The binding site examined here posed a problem of mixed chemistry. Much of it was acidic, with several glutamates and aspartates spread over strands and loops, but a few basic side chains lay among them, and greasy patches of leucine, isoleucine, valine and proline filled the gaps. A binder had to place charge with care while still covering the nonpolar surface. The target was a CheW-like domain-containing protein from Bacteroidota; domains of this family are best known from bacterial chemotaxis signalling. The binder was an antibody Fv, made of a VH and a VL chain.

Structures and outcomes alike were computed, not measured: a calculation judged whether each mutation strengthened, weakened or left unchanged the predicted binding. Whether any of these designs binds in reality is unknown.

Target sequence: MEKTKKPPMVSFSHFLEKFPVVELPITLAEEAHHAFSLKNDPLPALMIEQFILPLEVREVDDYTEFIPCMRIPDTQEFHAIIYWRAGLLNYQYTLACFTKKGELIDKRVIAGTFSDGQALTASVATIDEDWIISVVSGEAGAGQKLYDPSSSTAYQLELLPEGRIVNVSIE

Starting Fv, VH then VL: VH: EVKLVESGPELKKPGETVKISCKASGFTSDSYLINWVKQAPGKGLKWMGWIYVRYGIQTYADDFKGRFAFSLETSASTAYLQINNLKNEDTATYFCARGKGGGPAFYYWGQGTTLTVSS VL: DIVMTQAPATLSVTPGDRVSLSCRASQSIISELYWYQQKSHESPRLLLKYASTLLSGIPSRFSGSGSGSDFTLTINSVEPEDVGMYYCQNIYDSPPTFGGGTKLEIK

Predicted starting complex, target first:
């Protein structure tokens, strides 16, 4: 919700230009952020304040980094962006869908790390040409691989034509 | 491979109803749009709207709200365009088209159905 | 609705000519523009996406340029089989409007 004070003049279309359209399918794992960081122009602080921080559930500290990654190609009724958020101990890719006027429709963390204090879970997302998002998660211990396929879980999300993100039944 | 095959030519009189079919084959999922595009004789392309195959969600361009209805027969992988109370200006070729994903880019086109409406 | 304006309406050319087709959007669409070719009695065929990205199987003599509101389709050396209609399409906003088309013909 925008405050009543006059905001800085940052247009939604200039924000979108920070997120290149990329070909699908694409896999979003930790190492992919290096390519996005090298290729894409960084988000100015005002864009982060105006368009990113309202999406974040928890407080953002000085160590939190935001990298613009991509836009979903071929959208008609909405705009969909993906950004990288990294703190000291975790990272996330967030898919966020906006109306053409820049109002949030839906958002979902689709890949990243999660810790419950004892175990680290890592998730990798693949977005295919039909806008099916396949998320594979696995547990990793200290000093081990990021995830173990033998203990992994999987689920799918679907990006709908109107910009909502829904769960797909597990096969 | 994805293929869209439309029903054959139609000859109709004003006031009648027509139902044009678009049979889809080569799909591995039902997460896609079928778009309908009108092309009047000697004229350009005009987008009419889409139907999302998986859930039947529909959108119509403003000029096509009312007499035009999209529907599906999912068991036959077939989409339909129905035009009620036909008028002379409905004379056109009607294309179905599909993008990749839920987007409007039309990578796959049907061959077109020619509709002639005359007295 | 975003209005797409194509010019010229008709191009009469000699094989081997370099030609340029103009498409102008009524507002900025960044680079969210597709180009289609439609030959006589055929369905449209997608040539380029995102203003400049050539689809697989499309001859390299086709290219696209522009961003914002002004876009150009260029055919470097026209072939007789290039005769037909060319349409641009806005994919930035709904409705995904088409331009009026440019007819390419051989003298």
């Amino acid at each position: 919700m925008e405050k009543t004070k006059k905001p800085p003049m940052v247009s939604f279309s200039h924000f979108l230009e920070k997120f290149p359209v990329v070909e699908l399918p694409i896999t979003l794992a930790e190492e992919a952020h290096h390519a996005f960081s090298l290729k894409n122009d960084p988000l100015p602080a005002l864009m982060i304040e105006q368009f990113i921080l309202p999406l974040e559930v928890r407080e953002v500290d000085d160590y939190t980094e935001f990298i613009p990654c991509m836009r979903i190609p071929d959208t008609q009724e909405f705009h969909a962006i993906i950004y990288w958020r990294a703190g000291l101990l975790n990272y996330q890719y967030t898919l966020a869908c906006f109306t053409k006027k820049g109002e949030l429709i839906d958002k979902r963390v689709i890949a990243g790390t999660f810790s419950d204090g004892q175990a680290l879970t890592a998730s990798v997302a693949t977005i295919d040409e039909d806008w099916i998002i396949s998320v594979v998660s696995g547990e990793a211990g200290a000093g081990q691989k990021l995830y173990d396929p033998s203990s992994s879980t999987a689920y799918q999300l679907e990006l709908l034509p109107e910009g909502r993100i829904v769960n797909v039944s597990i096969e | 491979e994805v293929k869209l095959v439309e029903s054959g030519p139609e000859l109709k009189k004003p006031g009648e109803t027509v139902k044009i079919s678009c049979k889809a084959s080569g799909f591995t999922s039902d997460s896609y749009l079928i778009n309908w595009v009108k092309q009047a004789p000697g004229k350009g392309l005009k987008w009419m709207g889409w139907i999302y195959v998986r859930y039947g969600i529909q959108t119509y361009a403003d000029d096509f709200k009312g007499r035009f209805a999209f529907s599906l027969e999912t068991s036959a992988s077939t989409a339909y365009l129905q035009i009620n109370n036909l008028k002379n200006e409905d004379t056109a070729t009607y294309f179905c088209a599909r993008g990749k994903g839920g987007g409007p880019a039309f990578y796959y086109w049907g061959q077109g159905t020619t509709l002639t409406v005359s007295s | 609705d975003i209005v797409m304006t194509q010019a010229p309406a008709t191009l009469s050319v000699t094989p081997g000519d370099r030609v340029s087709l103009s498409c102008r959007a009524s507002q900025s669409i960044i680079s969210e523009l597709y180009w289609y070719q439609q030959k006589s009695h055929e369905s449209p065929r997608l040539l380029l996406k995102y203003a400049s990205t050539l689809l697989s199987g499309i001859p390299s003599r086709f290219s696209g340029s522009g961003s914002g509101s002004d876009f150009t389709l260029t055919i470097n050396s026209v072939e007789p089989e290039d005769v037909g209609m060319y349409y641009c399409q806005n994919i930035y906003d709904s409705p995904p409007t088409f331009g009026g088309g440019t007819k390419l013909e051989i003298k």

Residues were numbered sequentially along each chain, not by an antibody numbering scheme.

In the starting model, VH faced the target's Glu129, Asp130, Glu158, Leu160 and Pro161. VH Arg54 formed a salt bridge with target Glu158, and VH Arg98 and Lys100 paired with target Asp130 and Glu129. VL covered the other side: its Glu32 paired with target Arg71, its Tyr50 packed on target Val21 and Pro73, and its Tyr92 packed on target His79. The third VH loop (CDR-H3) reached target Asp74 and Gln76, between the two halves. Each step below was compared with the best design so far.

## Step 1: VH Pro104Gly

Pro104Gly, in CDR-H3, was predicted to bind far more tightly than the starting design, and it was carried forward. Pro104 had packed on the target's Asp74 and Gln76. Gly104 gave up that side-chain contact, but its backbone formed a hydrogen bond with the backbone of target Asp74. Nearby, VH Trp50 gained a hydrogen bond to target Glu77. A likely reason is that glycine, small and flexible where proline is rigid, let the loop backbone settle against the target.

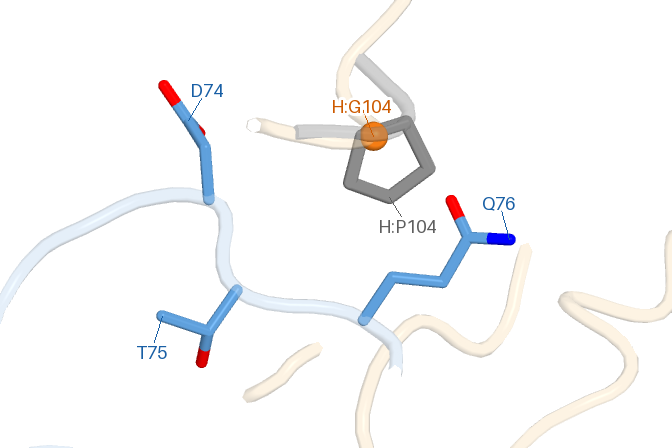
Close-up of VH Pro104Gly with target residues Asp74, Thr75 and Gln76; the old side chain is gray, the new one orange and the target's residues blue. Throughout, dashed lines are the polar contacts of just the one model drawn; the text follows the consensus of the predictions, so the two can differ.

## Step 2: VL Thr53Ser

For Thr53Ser, in CDR-L2, predicted binding was essentially unchanged, so the best design so far stayed as it was. Neither the threonine nor the serine held a steady contact with the target. The mutation removed one methyl group and kept the hydroxyl, a small change at a position that appeared to contribute little.

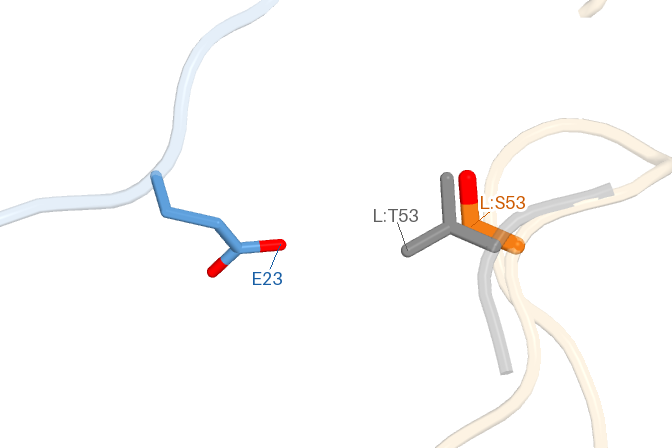
Close-up of VL Thr53Ser with target residue Glu23.

## Step 3: VL Glu32Asp

Glu32Asp, in CDR-L1, ranked better than the best design so far and replaced it. Both side chains are acidic, and both formed a salt bridge with the target's Arg71; aspartate is simply shorter. With Asp32 in place, the backbone of VL Tyr92 also gained a hydrogen bond to target His79. The shorter acid may have suited the space beside Arg71 better, although the salt bridge itself was present before and after.

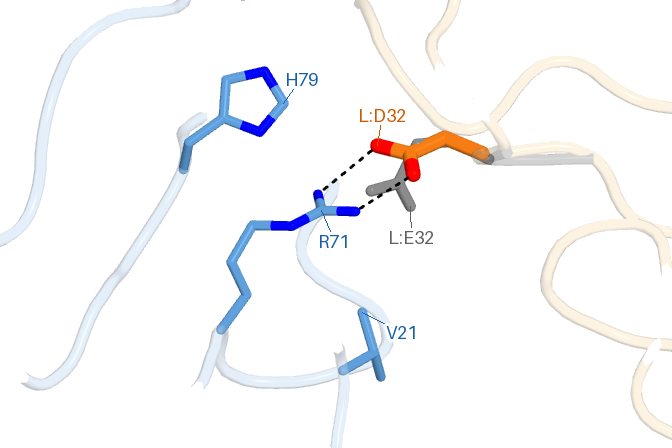
Close-up of VL Glu32Asp with target residues Val21, Arg71 and His79.

## Step 4: VH Ser31Arg

Ser31Arg, in CDR-H1, was favored by the calculation and became part of the best design so far. Ser31 had made only slight contact with the target's Asp130, Ile132 and Glu158. Arg31 packed on target Ile132 and formed a salt bridge with target Glu158. There was a price: VH Tyr52 lost its hydrogen bond to Glu158, and VH Arg54 lost its salt bridge with the same residue. VH Gly102, meanwhile, gained a backbone-to-backbone hydrogen bond with target Glu129. The probable benefit was a long, positively charged side chain that could serve both an acidic and a nonpolar neighbor.

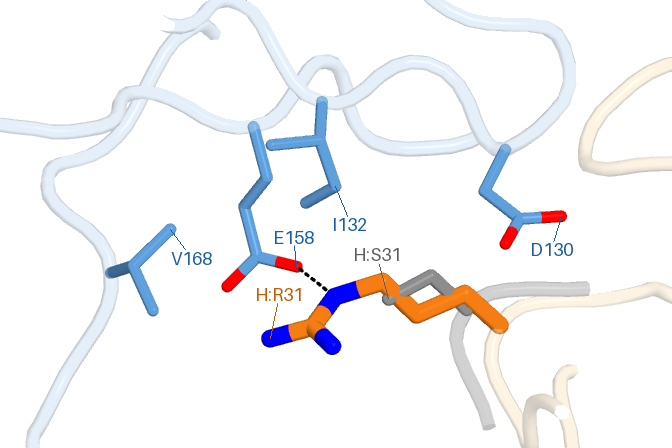
Close-up of VH Ser31Arg with target residues Asp130, Ile132, Glu158 and Val168.

## Step 5: VH Gly103Tyr

With Gly103Tyr, in CDR-H3, predicted binding was weaker, and the mutation was not kept. Gly103 had lain close to the target's Asp74 and Trp131 without a firm contact. Tyr103 made several: it packed on target Trp131 and Pro161, and its side chain hydrogen-bonded to the backbone of target Leu159. VH Tyr52 also regained its hydrogen bond to target Glu158, while VH Ala105 lost its packing on target Asp74. The added contacts do not explain the poorer ranking; one possibility is that a bulky side chain disturbed this glycine-rich loop.

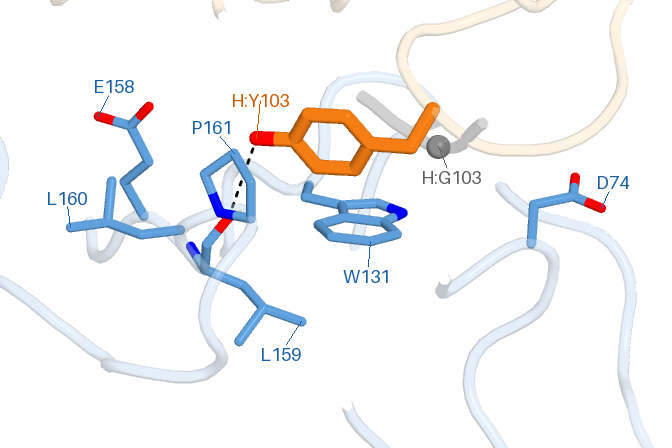
Close-up of VH Gly103Tyr with target residues Asp74, Trp131, Glu158, Leu159, Leu160 and Pro161.

## Step 6: VH Leu33Ile

Leu33Ile, in CDR-H1, ranked about level with the best design so far, which was retained. Leucine and isoleucine are nonpolar side chains of the same size, differing only in where they branch. Each packed on the target's Pro161, and no other contact changed. The site seemed indifferent to the exact shape of the nonpolar group here.

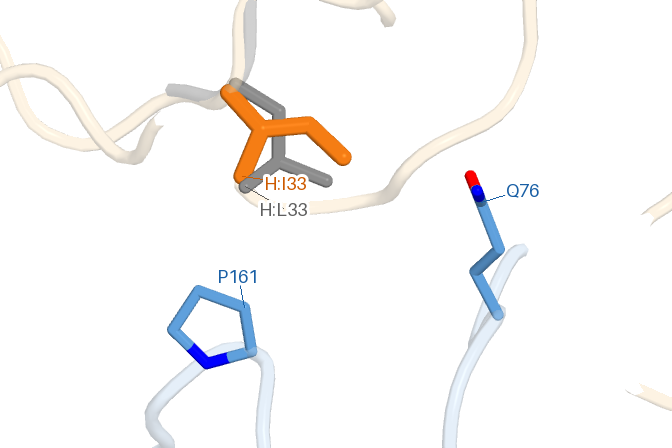
Close-up of VH Leu33Ile with target residues Gln76 and Pro161.

## Step 7: VL Tyr92Phe

Tyr92Phe, in CDR-L3, left predicted binding about the same and was not carried forward. The mutation removed the tyrosine's hydroxyl and kept its aromatic ring. Both residues packed on the target's Leu16 and His79, and both made backbone hydrogen bonds to target His79 and Lys100. Since every listed contact survived, the hydroxyl probably contributed little.

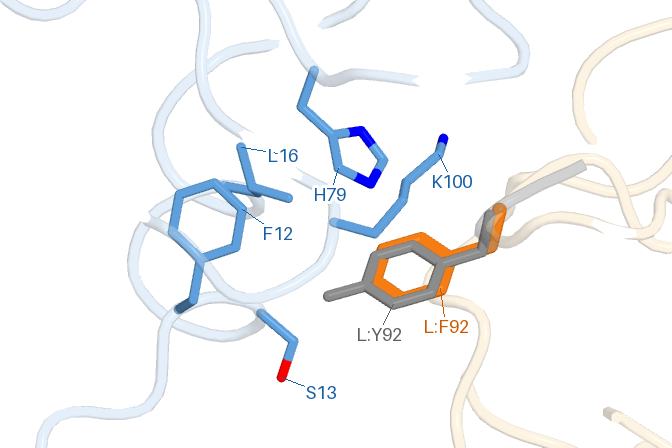
Close-up of VL Tyr92Phe with target residues Phe12, Ser13, Leu16, His79 and Lys100.

## Step 8: VH Gly102Tyr

The calculation disfavored Gly102Tyr, in CDR-H3, and Gly102 was retained. The glycine had formed a backbone-to-backbone hydrogen bond with the target's Glu129. Tyr102 lost it, but packed on target Trp131, Leu159, Leu160 and Pro161 and hydrogen-bonded to Glu158 and to the backbone of Leu159. The loop rearranged around it: the backbone hydrogen bond with target Asp74 passed from VH Gly104 to VH Gly103, and VH Ala105 lost its packing on Asp74. VH Tyr55 also stopped packing on target Glu158. The large side chain gained surface contact, but perhaps at the expense of a better loop arrangement.

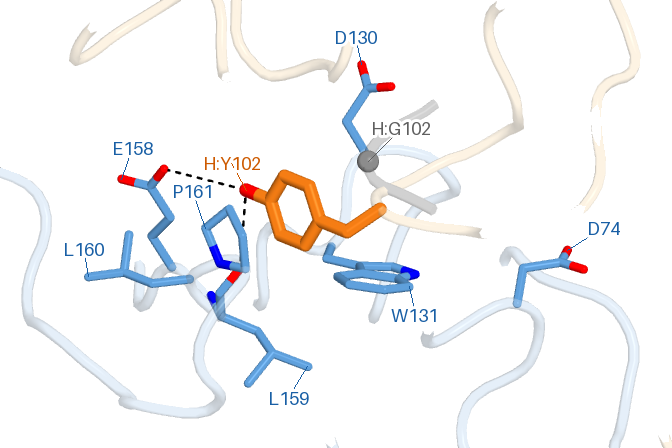
Close-up of VH Gly102Tyr with target residues Asp74, Asp130, Trp131, Glu158, Leu159, Leu160 and Pro161.

## Step 9: VH Gly102Phe

Gly102Phe, at the same CDR-H3 position, was predicted to bind more weakly than the best design so far and was set aside. Phe102 packed on the same four target residues as the tyrosine had, Trp131, Leu159, Leu160 and Pro161, but without side-chain hydrogen bonds. Again the backbone bond with target Glu129 was lost, the one with target Asp74 moved from VH Gly104 to VH Gly103, and VH Ala105 lost its contact with Asp74. With or without a hydroxyl, a large aromatic ranked below glycine, which suggests that bulk was the shared difficulty.

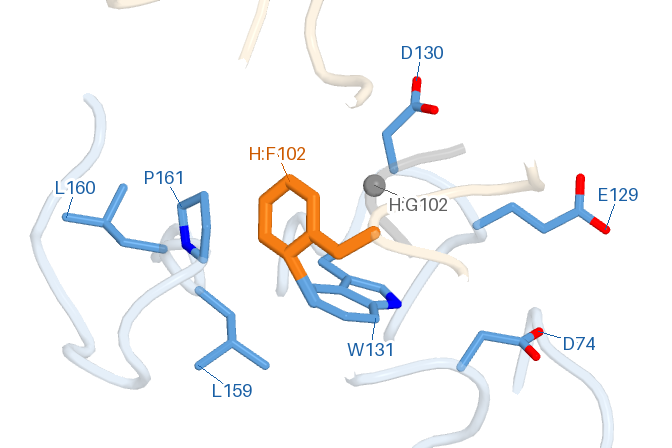
Close-up of VH Gly102Phe with target residues Asp74, Glu129, Asp130, Trp131, Leu159, Leu160 and Pro161.

## Step 10: VL Asp32Arg

Asp32Arg, in CDR-L1, ranked far worse, and Asp32 stayed. The aspartate had formed a salt bridge with the target's Arg71. The mutation reversed the charge, leaving two arginines close together. Arg32 did form hydrogen bonds to the side chain and backbone of target Thr75, but VL Tyr92 lost its packing on target Leu16. Repulsion between like charges, together with the lost salt bridge, is the likely reason.

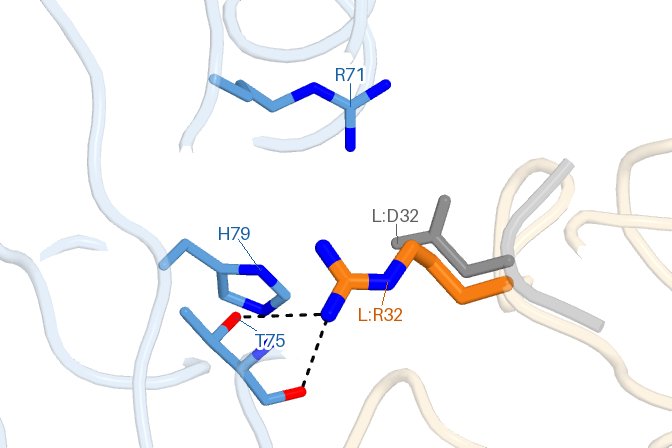
Close-up of VL Asp32Arg with target residues Arg71, Thr75 and His79.

## Step 11: VH Leu33Tyr

For Leu33Tyr, in CDR-H1, predicted binding was again roughly unchanged, and the leucine remained. Leu33 had packed on the target's Pro161. Tyr33 kept that contact, added packing on target Trp131, and hydrogen-bonded through its side chain to the backbone of Pro161. VH Arg31 also came to pack on target Asp130. These extra contacts brought no predicted gain, and the model does not show why.

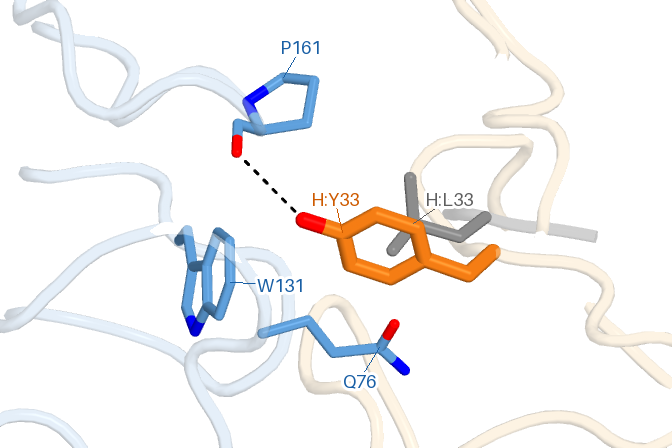
Close-up of VH Leu33Tyr with target residues Gln76, Trp131 and Pro161.

## Step 12: VH Ser29Asp

Ser29Asp, in CDR-H1, ranked worse than the best design so far and was dropped. Ser29 had hydrogen-bonded to the target's Asp130. Asp29 lost that bond and placed a second negative charge close by. VH Arg31 gained packing on target Glu158, and VH Tyr52 a hydrogen bond to it, but neither was enough to offset the change. Repulsion between the two acids probably accounts for the result.

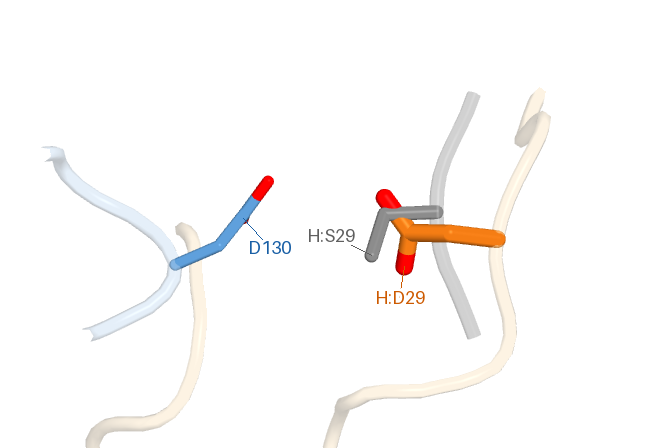
Close-up of VH Ser29Asp with target residue Asp130.

## Step 13: VL Tyr92Glu

Predicted binding was reduced by Tyr92Glu, in CDR-L3, so Tyr92 was kept. Glu92 preserved the backbone hydrogen bonds to the target's His79 and Lys100, still packed on His79, and added a hydrogen bond to it. What disappeared was the packing on target Leu16. An acidic, non-aromatic side chain is a poor partner for leucine, which fits this result as well as the even ranking of phenylalanine here.

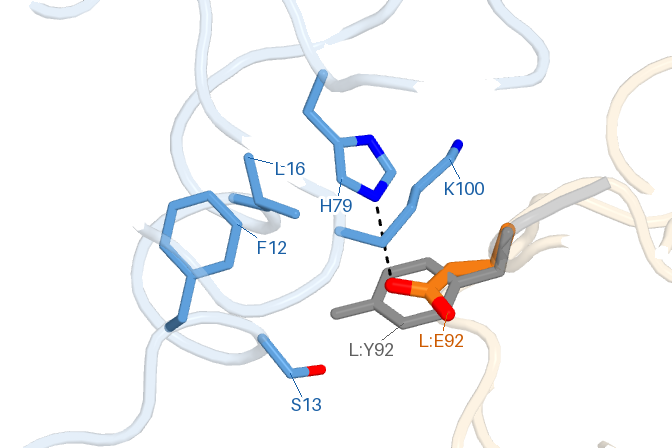
Close-up of VL Tyr92Glu with target residues Phe12, Ser13, Leu16, His79 and Lys100.

## Step 14: VL Ser94Tyr

Ser94Tyr, in CDR-L3, was disfavored by the calculation and went no further. Ser94 had hydrogen-bonded to the target's Glu77; Tyr94 packed on Glu77 instead. VH Trp50 and the backbone of VH Gly104 both gained hydrogen bonds to target Gln76. The small polar residue may have suited the acidic Glu77 better than a large ring did, though the contacts gained elsewhere leave this uncertain.

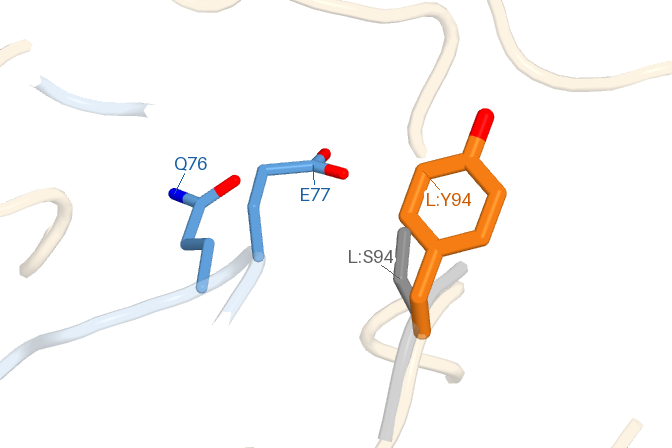
Close-up of VL Ser94Tyr with target residues Gln76 and Glu77.

## Step 15: VL Ile30Ala

Ile30Ala, in CDR-L1, was predicted to bind more weakly, and the isoleucine stayed. Ile30 had packed on the target's Ser13, Leu16 and Glu17. Alanine, also nonpolar but much smaller, touched only Glu17. The loss of nonpolar contact, notably with Leu16, offers a simple explanation.

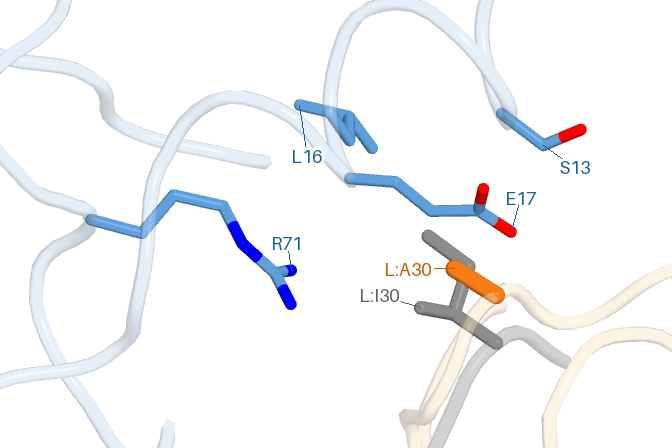
Close-up of VL Ile30Ala with target residues Ser13, Leu16, Glu17 and Arg71.

## Step 16: VH Arg31Glu

Arg31Glu, in CDR-H1, ranked worse, and Arg31 was retained. The arginine had paired with the target's Glu158 and packed on Ile132. Glu31 put an acid beside Glu158, packing on it and on target Leu160. Other contacts shifted too: VH Ser29 lost its hydrogen bond to target Asp130, VH Tyr55 its bond to Glu158, and VH Trp50 its packing on Pro161. VH Tyr52 gained a hydrogen bond to target Glu162, and VH Tyr107 came into contact with target Asp74. Replacing an attraction with a repulsion at Glu158 is the most direct reading.

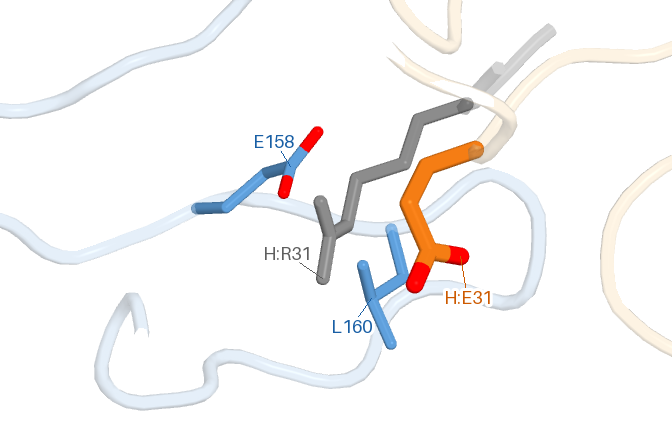
Close-up of VH Arg31Glu, with the old binder laid onto the new pose, and target residues Glu158 and Leu160.

## Step 17: VL Asp93Gln

Asp93Gln, in CDR-L3, gave no real change in predicted binding, and the best design so far stood. Asp93 and Gln93 both packed on the target's Lys100, and with the glutamine, the backbone of VL Ser94 gained a hydrogen bond with the backbone of target Gln76. Removing the negative charge beside a lysine might have been expected to cost something, but no such cost appeared.

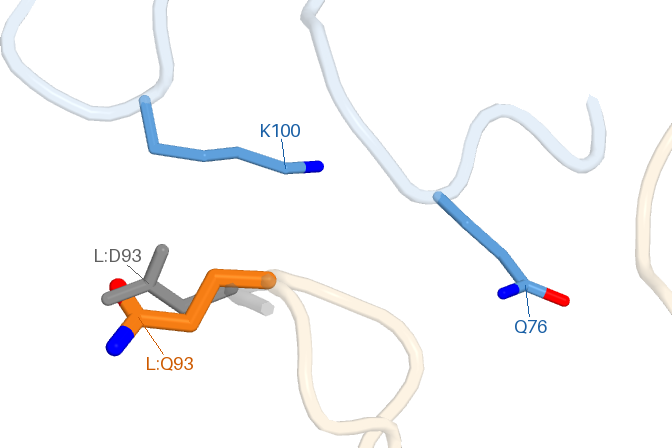
Close-up of VL Asp93Gln with target residues Gln76 and Lys100.

## The final design and what the site favored

The overall best was the design reached at Step 4, carrying VH Pro104Gly, VL Glu32Asp and VH Ser31Arg. It was predicted to bind far more tightly than the starting Fv.

Final Fv, VH then VL: VH: EVKLVESGPELKKPGETVKISCKASGFTSDRYLINWVKQAPGKGLKWMGWIYVRYGIQTYADDFKGRFAFSLETSASTAYLQINNLKNEDTATYFCARGKGGGGAFYYWGQGTTLTVSS VL: DIVMTQAPATLSVTPGDRVSLSCRASQSIISDLYWYQQKSHESPRLLLKYASTLLSGIPSRFSGSGSGSDFTLTINSVEPEDVGMYYCQNIYDSPPTFGGGTKLEIK

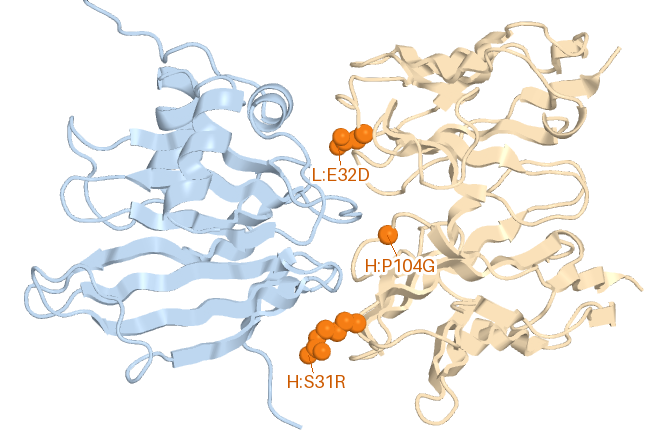
The whole final complex, with the target in pale blue, the binder in pale orange, and the side chains that differ from the start shown as orange spheres.

For this target, the predictions favored a binder that matched charge locally. At VH 31, beside target Glu158 and Ile132, they favored a long basic side chain: arginine ranked above serine, and glutamate ranked below arginine. At VL 32, facing target Arg71, they favored a short acid, with aspartate ahead of glutamate and arginine far behind. At VH 29, near target Asp130, a small polar serine was preferred to an acid.

CDR-H3 appeared to need little bulk. Glycine was favored at VH 102, 103 and 104, where backbone contacts with target Glu129 and Asp74 recurred. Large aromatics at 102 and 103 ranked worse despite touching more of the target, so added contact alone was a poor guide.

On the VL side, the nonpolar surface around target Leu16 favored an aromatic ring at position 92, tyrosine or phenylalanine, and a full-sized isoleucine at position 30. Small, polar serine was preferred to tyrosine at VL 94, beside target Glu77.

Other positions were tolerant. VH 33 accepted leucine, isoleucine or tyrosine against target Pro161; VL 93 accepted aspartate or glutamine; and VL 53 accepted threonine or serine. VH Trp50 and Tyr55 and VL Tyr34 and Tyr50 also contacted the target in the final model, but they were never varied, so their importance remains untested. The main things to avoid, by these predictions, were like charges facing each other, large side chains in the glycine-rich loop, and the loss of nonpolar cover over Leu16.